Designing a minibinder against a Bacillaceae nucleotidyltransferase domain

The starting design is a 66-residue minibinder that meets its target, a nucleotidyltransferase domain-containing protein from Bacillaceae, with two helices and a strand.

Target sequence: MSRHELRDHNLPKERDKLLQCILNDLTNDPDVLGIYLGGSLAKGNYDRYSDIDLHIIVSPESRNEFIRNKCVRPRKWGTVLFFEGHPSTPVIVSHFDCFVKVDTFYKEPGELTPLSLAVWIESTL

Starting binder sequence: MDADDLADYAYEFIRKHVERGIEFGIDSSEDEVRVEIYPESGISPEEREEIRALILAFREFYERRR

Co-folded model of the target and the binder:
């Protein structure tokens, strides 16, 4: 019953590595205005199975382009086994081959609401 | 085949096809979960149903661990 234990034990390391790839890509994009984490990573109650809950604030002029490419961009971060979501929404779930799930949310600054449980990583706002 | 064996099989099947340039997607926004495959050409109805079953089995494996 430990056939997956080594993989599961490595999940936090794989998640940190994937997050670093994500941040390297996004911080070099002039249309990315802010990046914050939500979910258990922001709350501090995460475990080794926790997803990356990624929120990307983009310029209003580029928002639709980010949504159109939402299944393309994650392939820069790693190998995606499959995506989950609907084509027209600003949300996409990426299931990476390292068994880390990334939930990606695109929004423009006008869509921000008070954020009580977020960890800001990058902001030009 | 137990659930762990099925999940491992599904993982390798999906990864092999992704390495060849195939994209898989799941759309759960309606009553029926749909699996999307791109490009679709050359995929028989039988292969599409097998792929759908494997993707859903793998996703269920993820959900059970969370």
């Amino acid at each position: 019953m430990s056939r997956h234990e080594l993989r599961d034990h490595n999940l936090p390391k794989e998640r940190d590595k994937l997050l670093q790839c994500i941040l390297n890509d996004l911080t070099n994009d002039p249309d990315v205005l802010g990046i914050y984490l939500g979910g258990s990573l922001a709350k501090g109650n995460y475990d080794r199975y926790s997803d990356i809950d990624l929120h990307i604030i983009v310029s209003p002029e580029s928002r639709n382009e980010f949504i159109r490419n939402k299944c393309v961009r994650p392939r820069k971060w790693g190998t995606v086994l499959f995506f989950e979501g609907h084509p027209s929404t600003p949300v996409i779930v990426s299931h990476f081959d390292c068994f880390v799930k990334v939930d990606t949310f695109y929004k423009e600054p006008g869509e921000l609401t008070p954020l009580s449980l977020a960890v800001w990583i990058e902001s030009t706002l | 085949m137990d659930a762990d064996d099925l999940a491992d099989y599904a993982y390798e099947f999906i990864r092999k096809h992704v390495e060849r340039g195939i994209e898989f997607g799941i759309d759960s926004s309606e009553d029926e979960v749909r699996v999307e495959i791109y490009p679709e050409s050359g995929i028989s109805p039988e292969e599409r149903e097998e792929i759908r079953a494997l993707i859903l089995a793998f996703r269920e494996f993820y959900e059970r661990r969370r």

The binder's first strand pairs, backbone to backbone, with the target around F83. Its first helix runs past the target's R3, H4 and L81, and its second lies against the target's F82 and F99. All structures and binding effects here come from a model's predictions, and none is measured. Each candidate is made from the running best and compared with it. Mutations are always in the binder.

The first candidate, D8E in the first helix, is computed to be unfavorable. Aspartate forms a salt bridge with the target's R3 and a hydrogen bond to its H4. The longer glutamate keeps R3 and reaches the target's R7, but loses H4, while binder D5 loses its own bridge to R3. Side-chain length seems to matter even when charge is conserved.

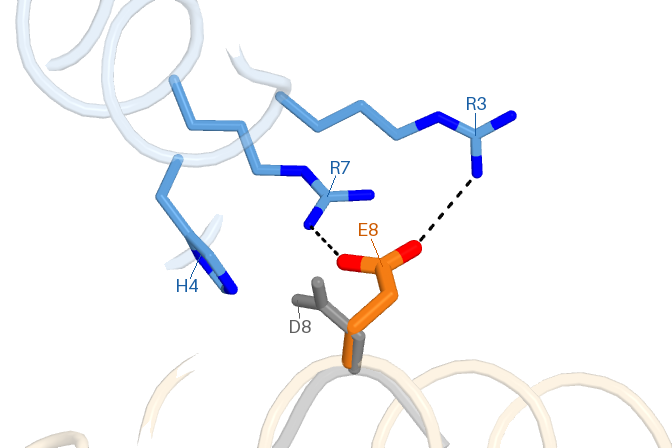
D8E beside the target's R3, H4 and R7, with the old side chain gray, the new one orange and target residues blue. The close-ups each come from a single predicted structure, whose polar contacts are dashed; only those that persist from model to model count as bonds in the text.

D2E with Y62F comes out behind in the prediction. Position 2, near the binder's N-terminus, loses a faint contact with the target's R3. In the second helix, phenylalanine still rests on the target's F99, but without tyrosine's hydroxyl it gives up hydrogen bonds to the backbone of F96 and F99. Either change could be responsible.

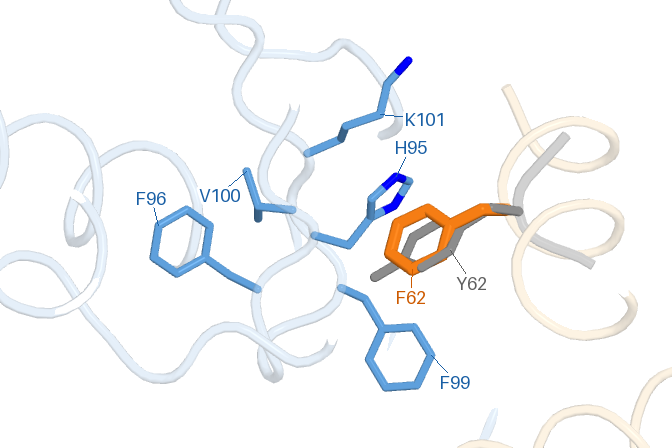
Y62F with the target's H95, F96 and F99 to K101.

With I26T, the binder is far less likely to bind, by the model. The strand's isoleucine lies against the target's F82 and E84, and its backbone pairs with F83 and G85. With threonine, the model cannot place the binder reliably. Both residues suit strands, so the likelier problem is a polar hydroxyl where nonpolar packing is needed.

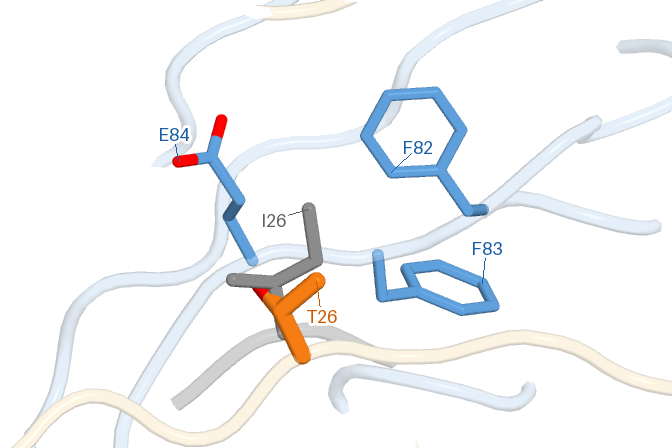
I26T near the target's F82, F83 and E84.

E23Q, on the same strand, is predicted to be helpful. Glutamate makes a salt bridge with the target's R75, whereas glutamine hydrogen-bonds to R75 and also lies against F83. A neutral amide may sit more comfortably by that aromatic ring while still satisfying the arginine. This candidate becomes the running best.

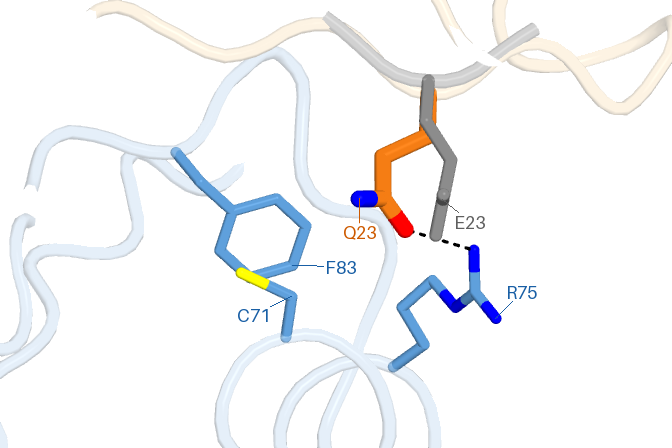
E23Q among the target's C71, R75 and F83.

Next door, F24L is computed to be strongly unfavorable. Leucine retains both the contact with the target's F82 and the backbone pairing with F83. Farther off, however, binder Y62 loses its hold on the target's H95, F96 and F99 backbone and bonds to R7. The larger ring may help position the second helix, though the local contacts do not explain so large a drop.

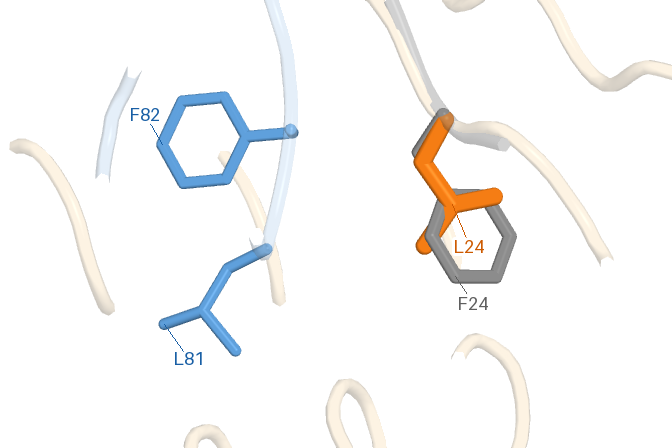
F24L next to the target's L81 and F82.

Combining Q23E and I26V is predicted to be harmless, with no clear gain. Position 23 returns to its salt bridge with the target's R75, and valine preserves isoleucine's packing and strand pairing. Valine is about the size of threonine, which supports the idea that polarity was the trouble at 26. The running best keeps Q23 and I26.

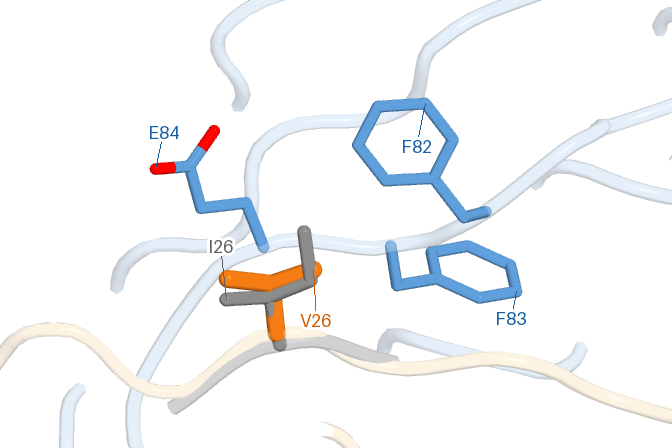
I26V against the target's F82, F83 and E84.

F24M together with Y62S leaves the binder less likely to bind, by the model. Methionine maintains the strand pairing but no longer lies on the target's F82. Serine makes no lasting contact, where tyrosine reached the target's H95, F99 and nearby backbone. Two aromatic rings go at once, so the cost cannot be divided between them.

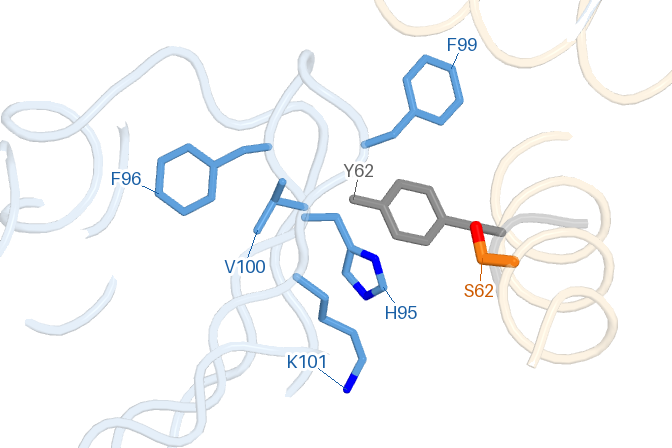
Y62S with the target's H95, F96 and F99 to K101.

The prediction puts E63Y, in the second helix, behind the running best. Tyrosine removes a negative charge close to the target's E84 and adds a hydrogen bond to its H95. Both changes look attractive on paper, so the contacts do not account for this result.

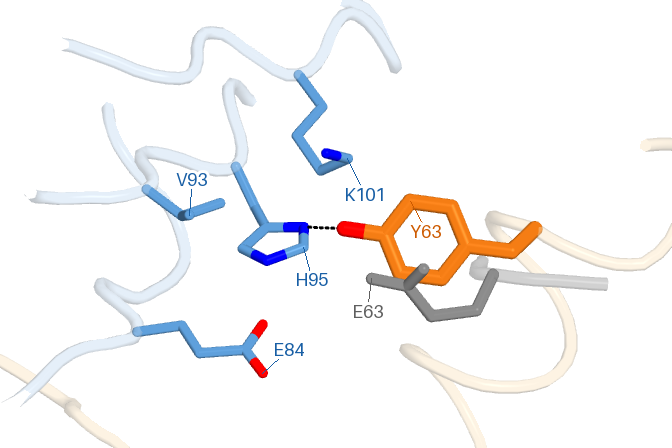
E63Y near the target's E84, V93, H95 and K101.

I55V, earlier in that helix, comes out ahead in the prediction. Although I55 meets the target's F82 in the starting design, it has no consistent target contact in the running best, and neither does valine. Elsewhere, binder S28 gains a hydrogen bond to the target's E84, and binder F61 meets the target's R7. The effect may be indirect, with a smaller side chain letting the binder settle differently. V55 is carried forward.

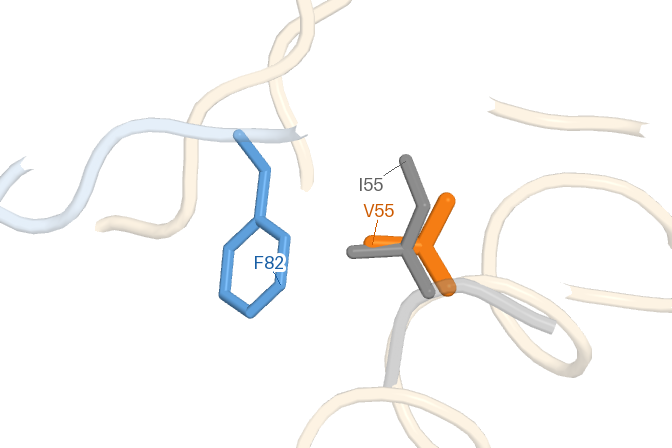
I55V and the target's F82.

The pair F58N and R66D is predicted to be very harmful. Binder F58 sits against the target's L81, F82 and F99, while the terminal R66 bonds to the target's Y49 backbone and D51. The mutant has no dependable pose. A polar amide in a hydrophobic cluster and an acid near D51 are both plausible causes, and neither is tested alone.

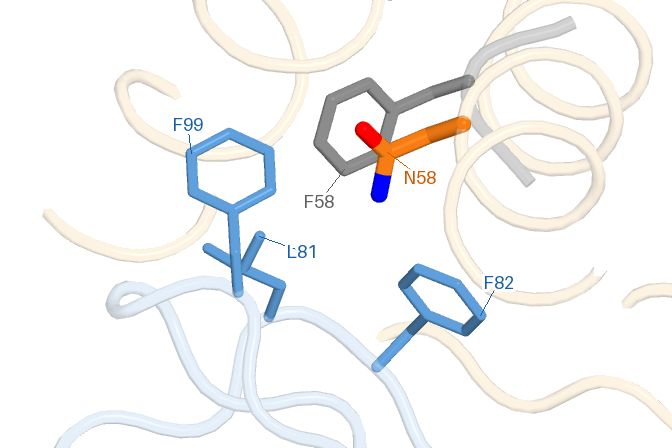
F58N facing the target's L81, F82 and F99.

On its own, Y62Q is computed to be unfavorable. Glutamine touches the target's F99 and bonds to its backbone, but loses tyrosine's contact with H95 and bonds to the backbone of F96 and V100. The S28 and F61 contacts that came with V55 also disappear. A polar side chain may be a poor cover for this aromatic patch.

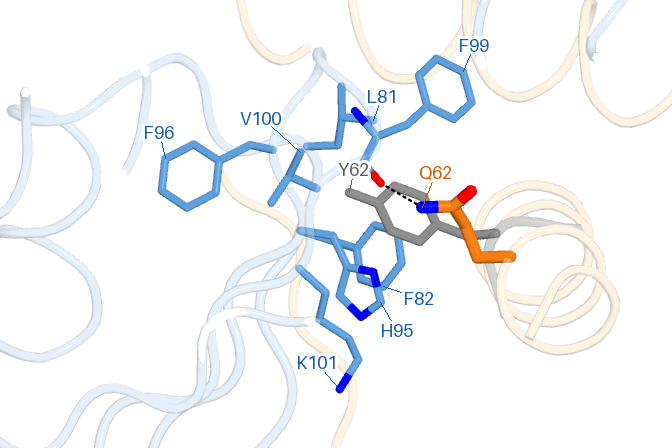
Y62Q amid the target's L81, F82, H95, F96 and F99 to K101.

G25V with Y62M makes the binder more likely to bind, by the model. Glycine hardly reaches the target's F83, whereas valine packs against it and is also a better strand former. Methionine keeps the contact with the target's F99 without tyrosine's hydrogen bonds, and binder V55 now meets the target's F82. Added nonpolar packing may explain the gain, but neither mutation can claim it alone. Both enter the running best.

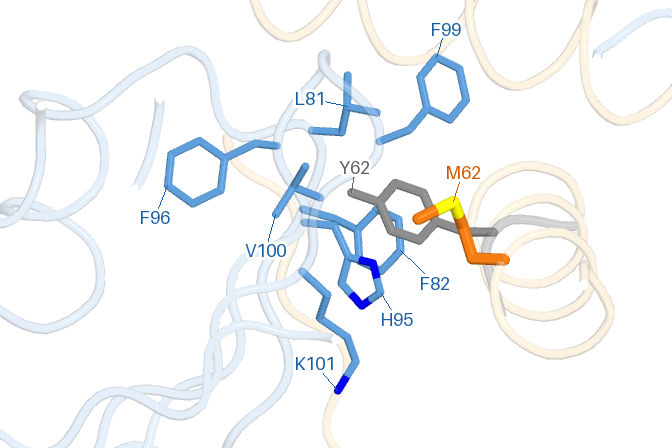
Y62M amid the target's L81, F82, H95, F96 and F99 to K101.

At the C-terminus, R66Q is computed to be neutral. In this design arginine rests on the target's Y49, and glutamine only grazes it. That peripheral contact seems to contribute little, and the running best is unchanged.

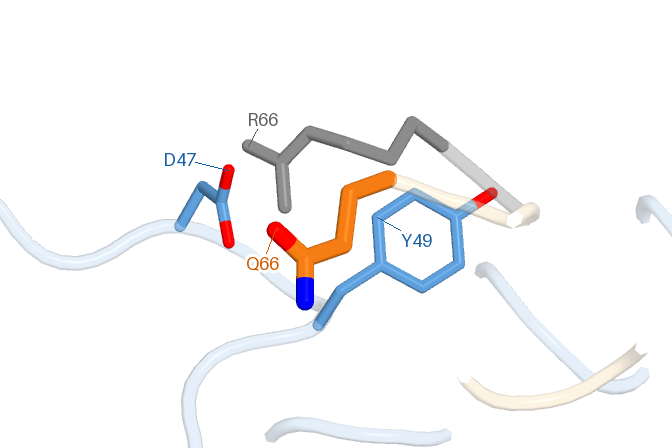
R66Q by the target's D47 and Y49.

R59Y plus R65T is predicted to be harmful. In the second helix, tyrosine keeps arginine's contact with the target's F82, adds H95, and trades the salt bridge to E84 for a hydrogen bond. In the tail, threonine gives up a bond to the target's F99 backbone and most of the contact with Y49. Binder V55 and R66 also lose their contacts, so the losses may outweigh what the new ring adds.

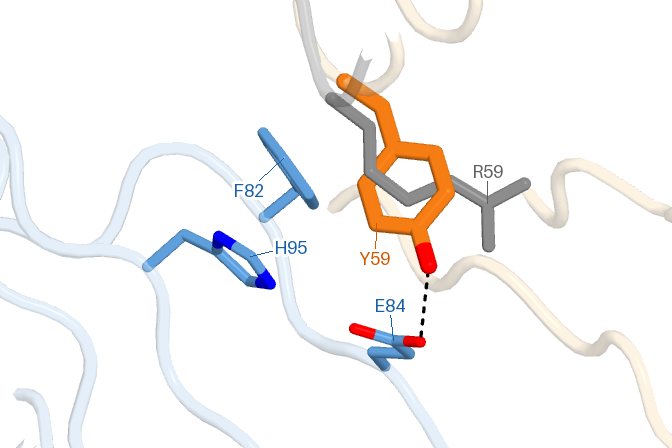
R59Y with the target's F82, E84 and H95.

D5R and V25M together come out behind in the prediction. Methionine lies on the target's F83 as valine does. Arginine in the first helix removes a salt bridge with the target's R3, and neighboring binder D4 loses its packing and backbone bond there too. Charge reversal beside a basic residue is a reasonable suspect, although methionine may share the cost.

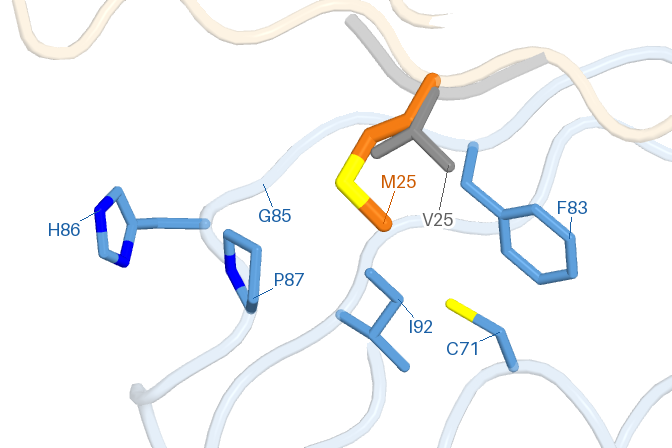
V25M near the target's C71, F83, G85, H86, P87 and I92.

The model finds R15D with V25L much less likely to bind. In the first helix, an arginine that skims the target's L81 becomes an aspartate close to the target's negatively charged D97. On the strand, leucine extends from the target's F83 to E84, G85 and P87. Repulsion, crowding or both could underlie the drop, and broader contact is no guarantee of a better fit.

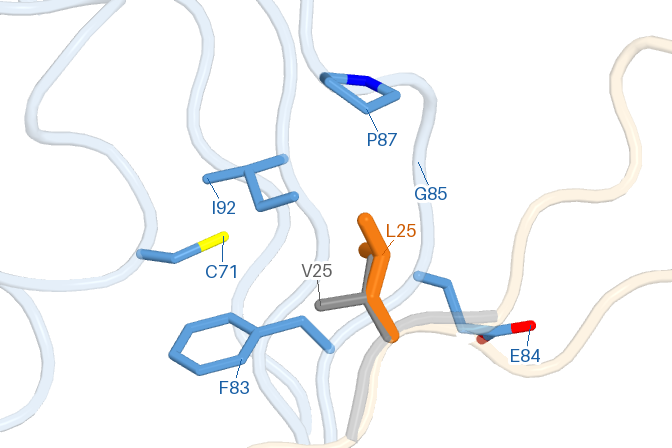
V25L near the target's C71, F83, E84, G85, P87 and I92.

D2Q is computed to be unfavorable. Aspartate only brushes the target's R3, yet with glutamine that touch disappears, as do binder D4's packing and backbone bond to R3. Aspartate often caps the start of a helix, which could matter here. It would also fit the earlier result with D2E, which keeps the charge but lengthens the side chain.

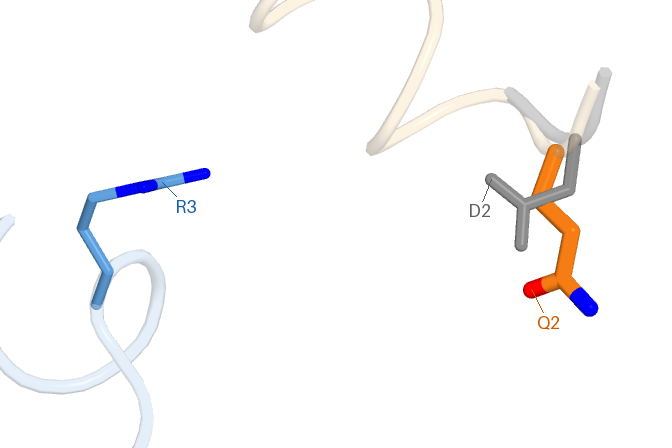
D2Q and the target's R3.

R59E with R66M comes out level in the prediction. Glutamate still lies on the target's F82, but puts a like charge beside E84 where arginine made a salt bridge. Methionine has little contact with the target's Y49, while binder M62 gains H95. The bridge appears dispensable in this combination, and the running best stays as it is.

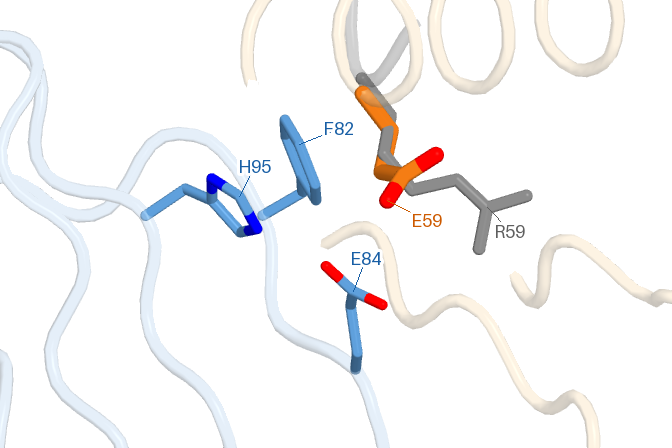
R59E with the target's F82, E84 and H95.

For V18K, the predicted effect is severely harmful. Valine in the first helix rests on the target's L81, whereas lysine leaves it and only skirts T79 and V80. Contacts from binder D4 and F61 to the target's N-terminal residues weaken as well. A long, charged side chain probably cannot replace this compact hydrophobic contact.

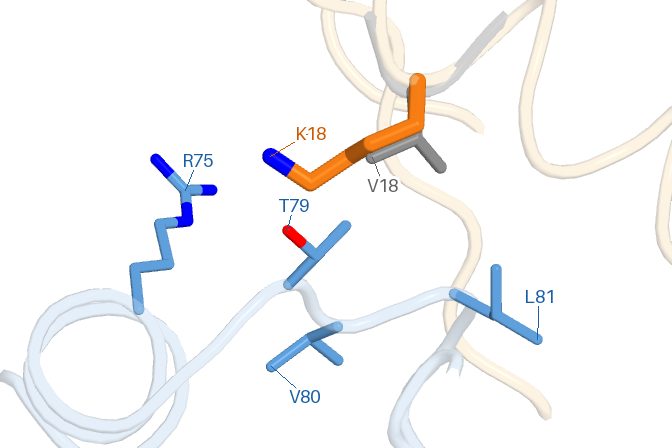
V18K near the target's R75, T79, V80 and L81.

The best design overall carries E23Q, G25V, I55V and Y62M. It comes out far ahead of the start in the prediction, and the model is confident in its interface.

Final binder sequence: MDADDLADYAYEFIRKHVERGIQFVIDSSEDEVRVEIYPESGISPEEREEIRALVLAFREFMERRR

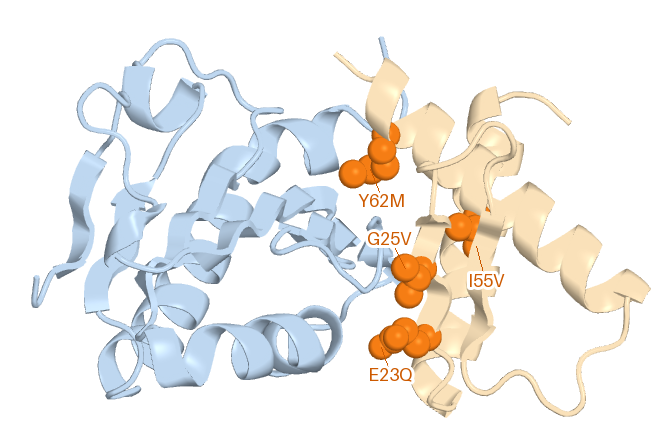
The final complex, with the target pale blue, the binder pale orange and side chains that differ from the start as orange spheres.

For this target, the predictions favor a strand paired with its F83 and G85, flanked by nonpolar side chains covering its L81, F82 and F99. On the binder, that means a compact hydrophobe at 18, phenylalanine at 24, and isoleucine or perhaps valine at 26, with Y11, I14 and F58 completing the cover. They also favor neutral glutamine at 23 beside the target's R75, the smaller valine at 55, and valine at 25 together with methionine at 62. Near the target's R3 and H4, they favor keeping the binder's short aspartates, most clearly at 2 and 8.

The predictions argue most strongly against a charge at binder position 18, a polar group at 26 and leucine in place of the ring at 24, and they also disfavor glutamine at 62 and tyrosine at 63. Evidence against a polar residue at 58, an acid at 15, a base at 5 or larger residues at 25 comes only from paired mutations. Position 66 and the charge at 59 appear more flexible, so the model's priorities are strand pairing and well-fitted hydrophobic packing ahead of peripheral salt bridges.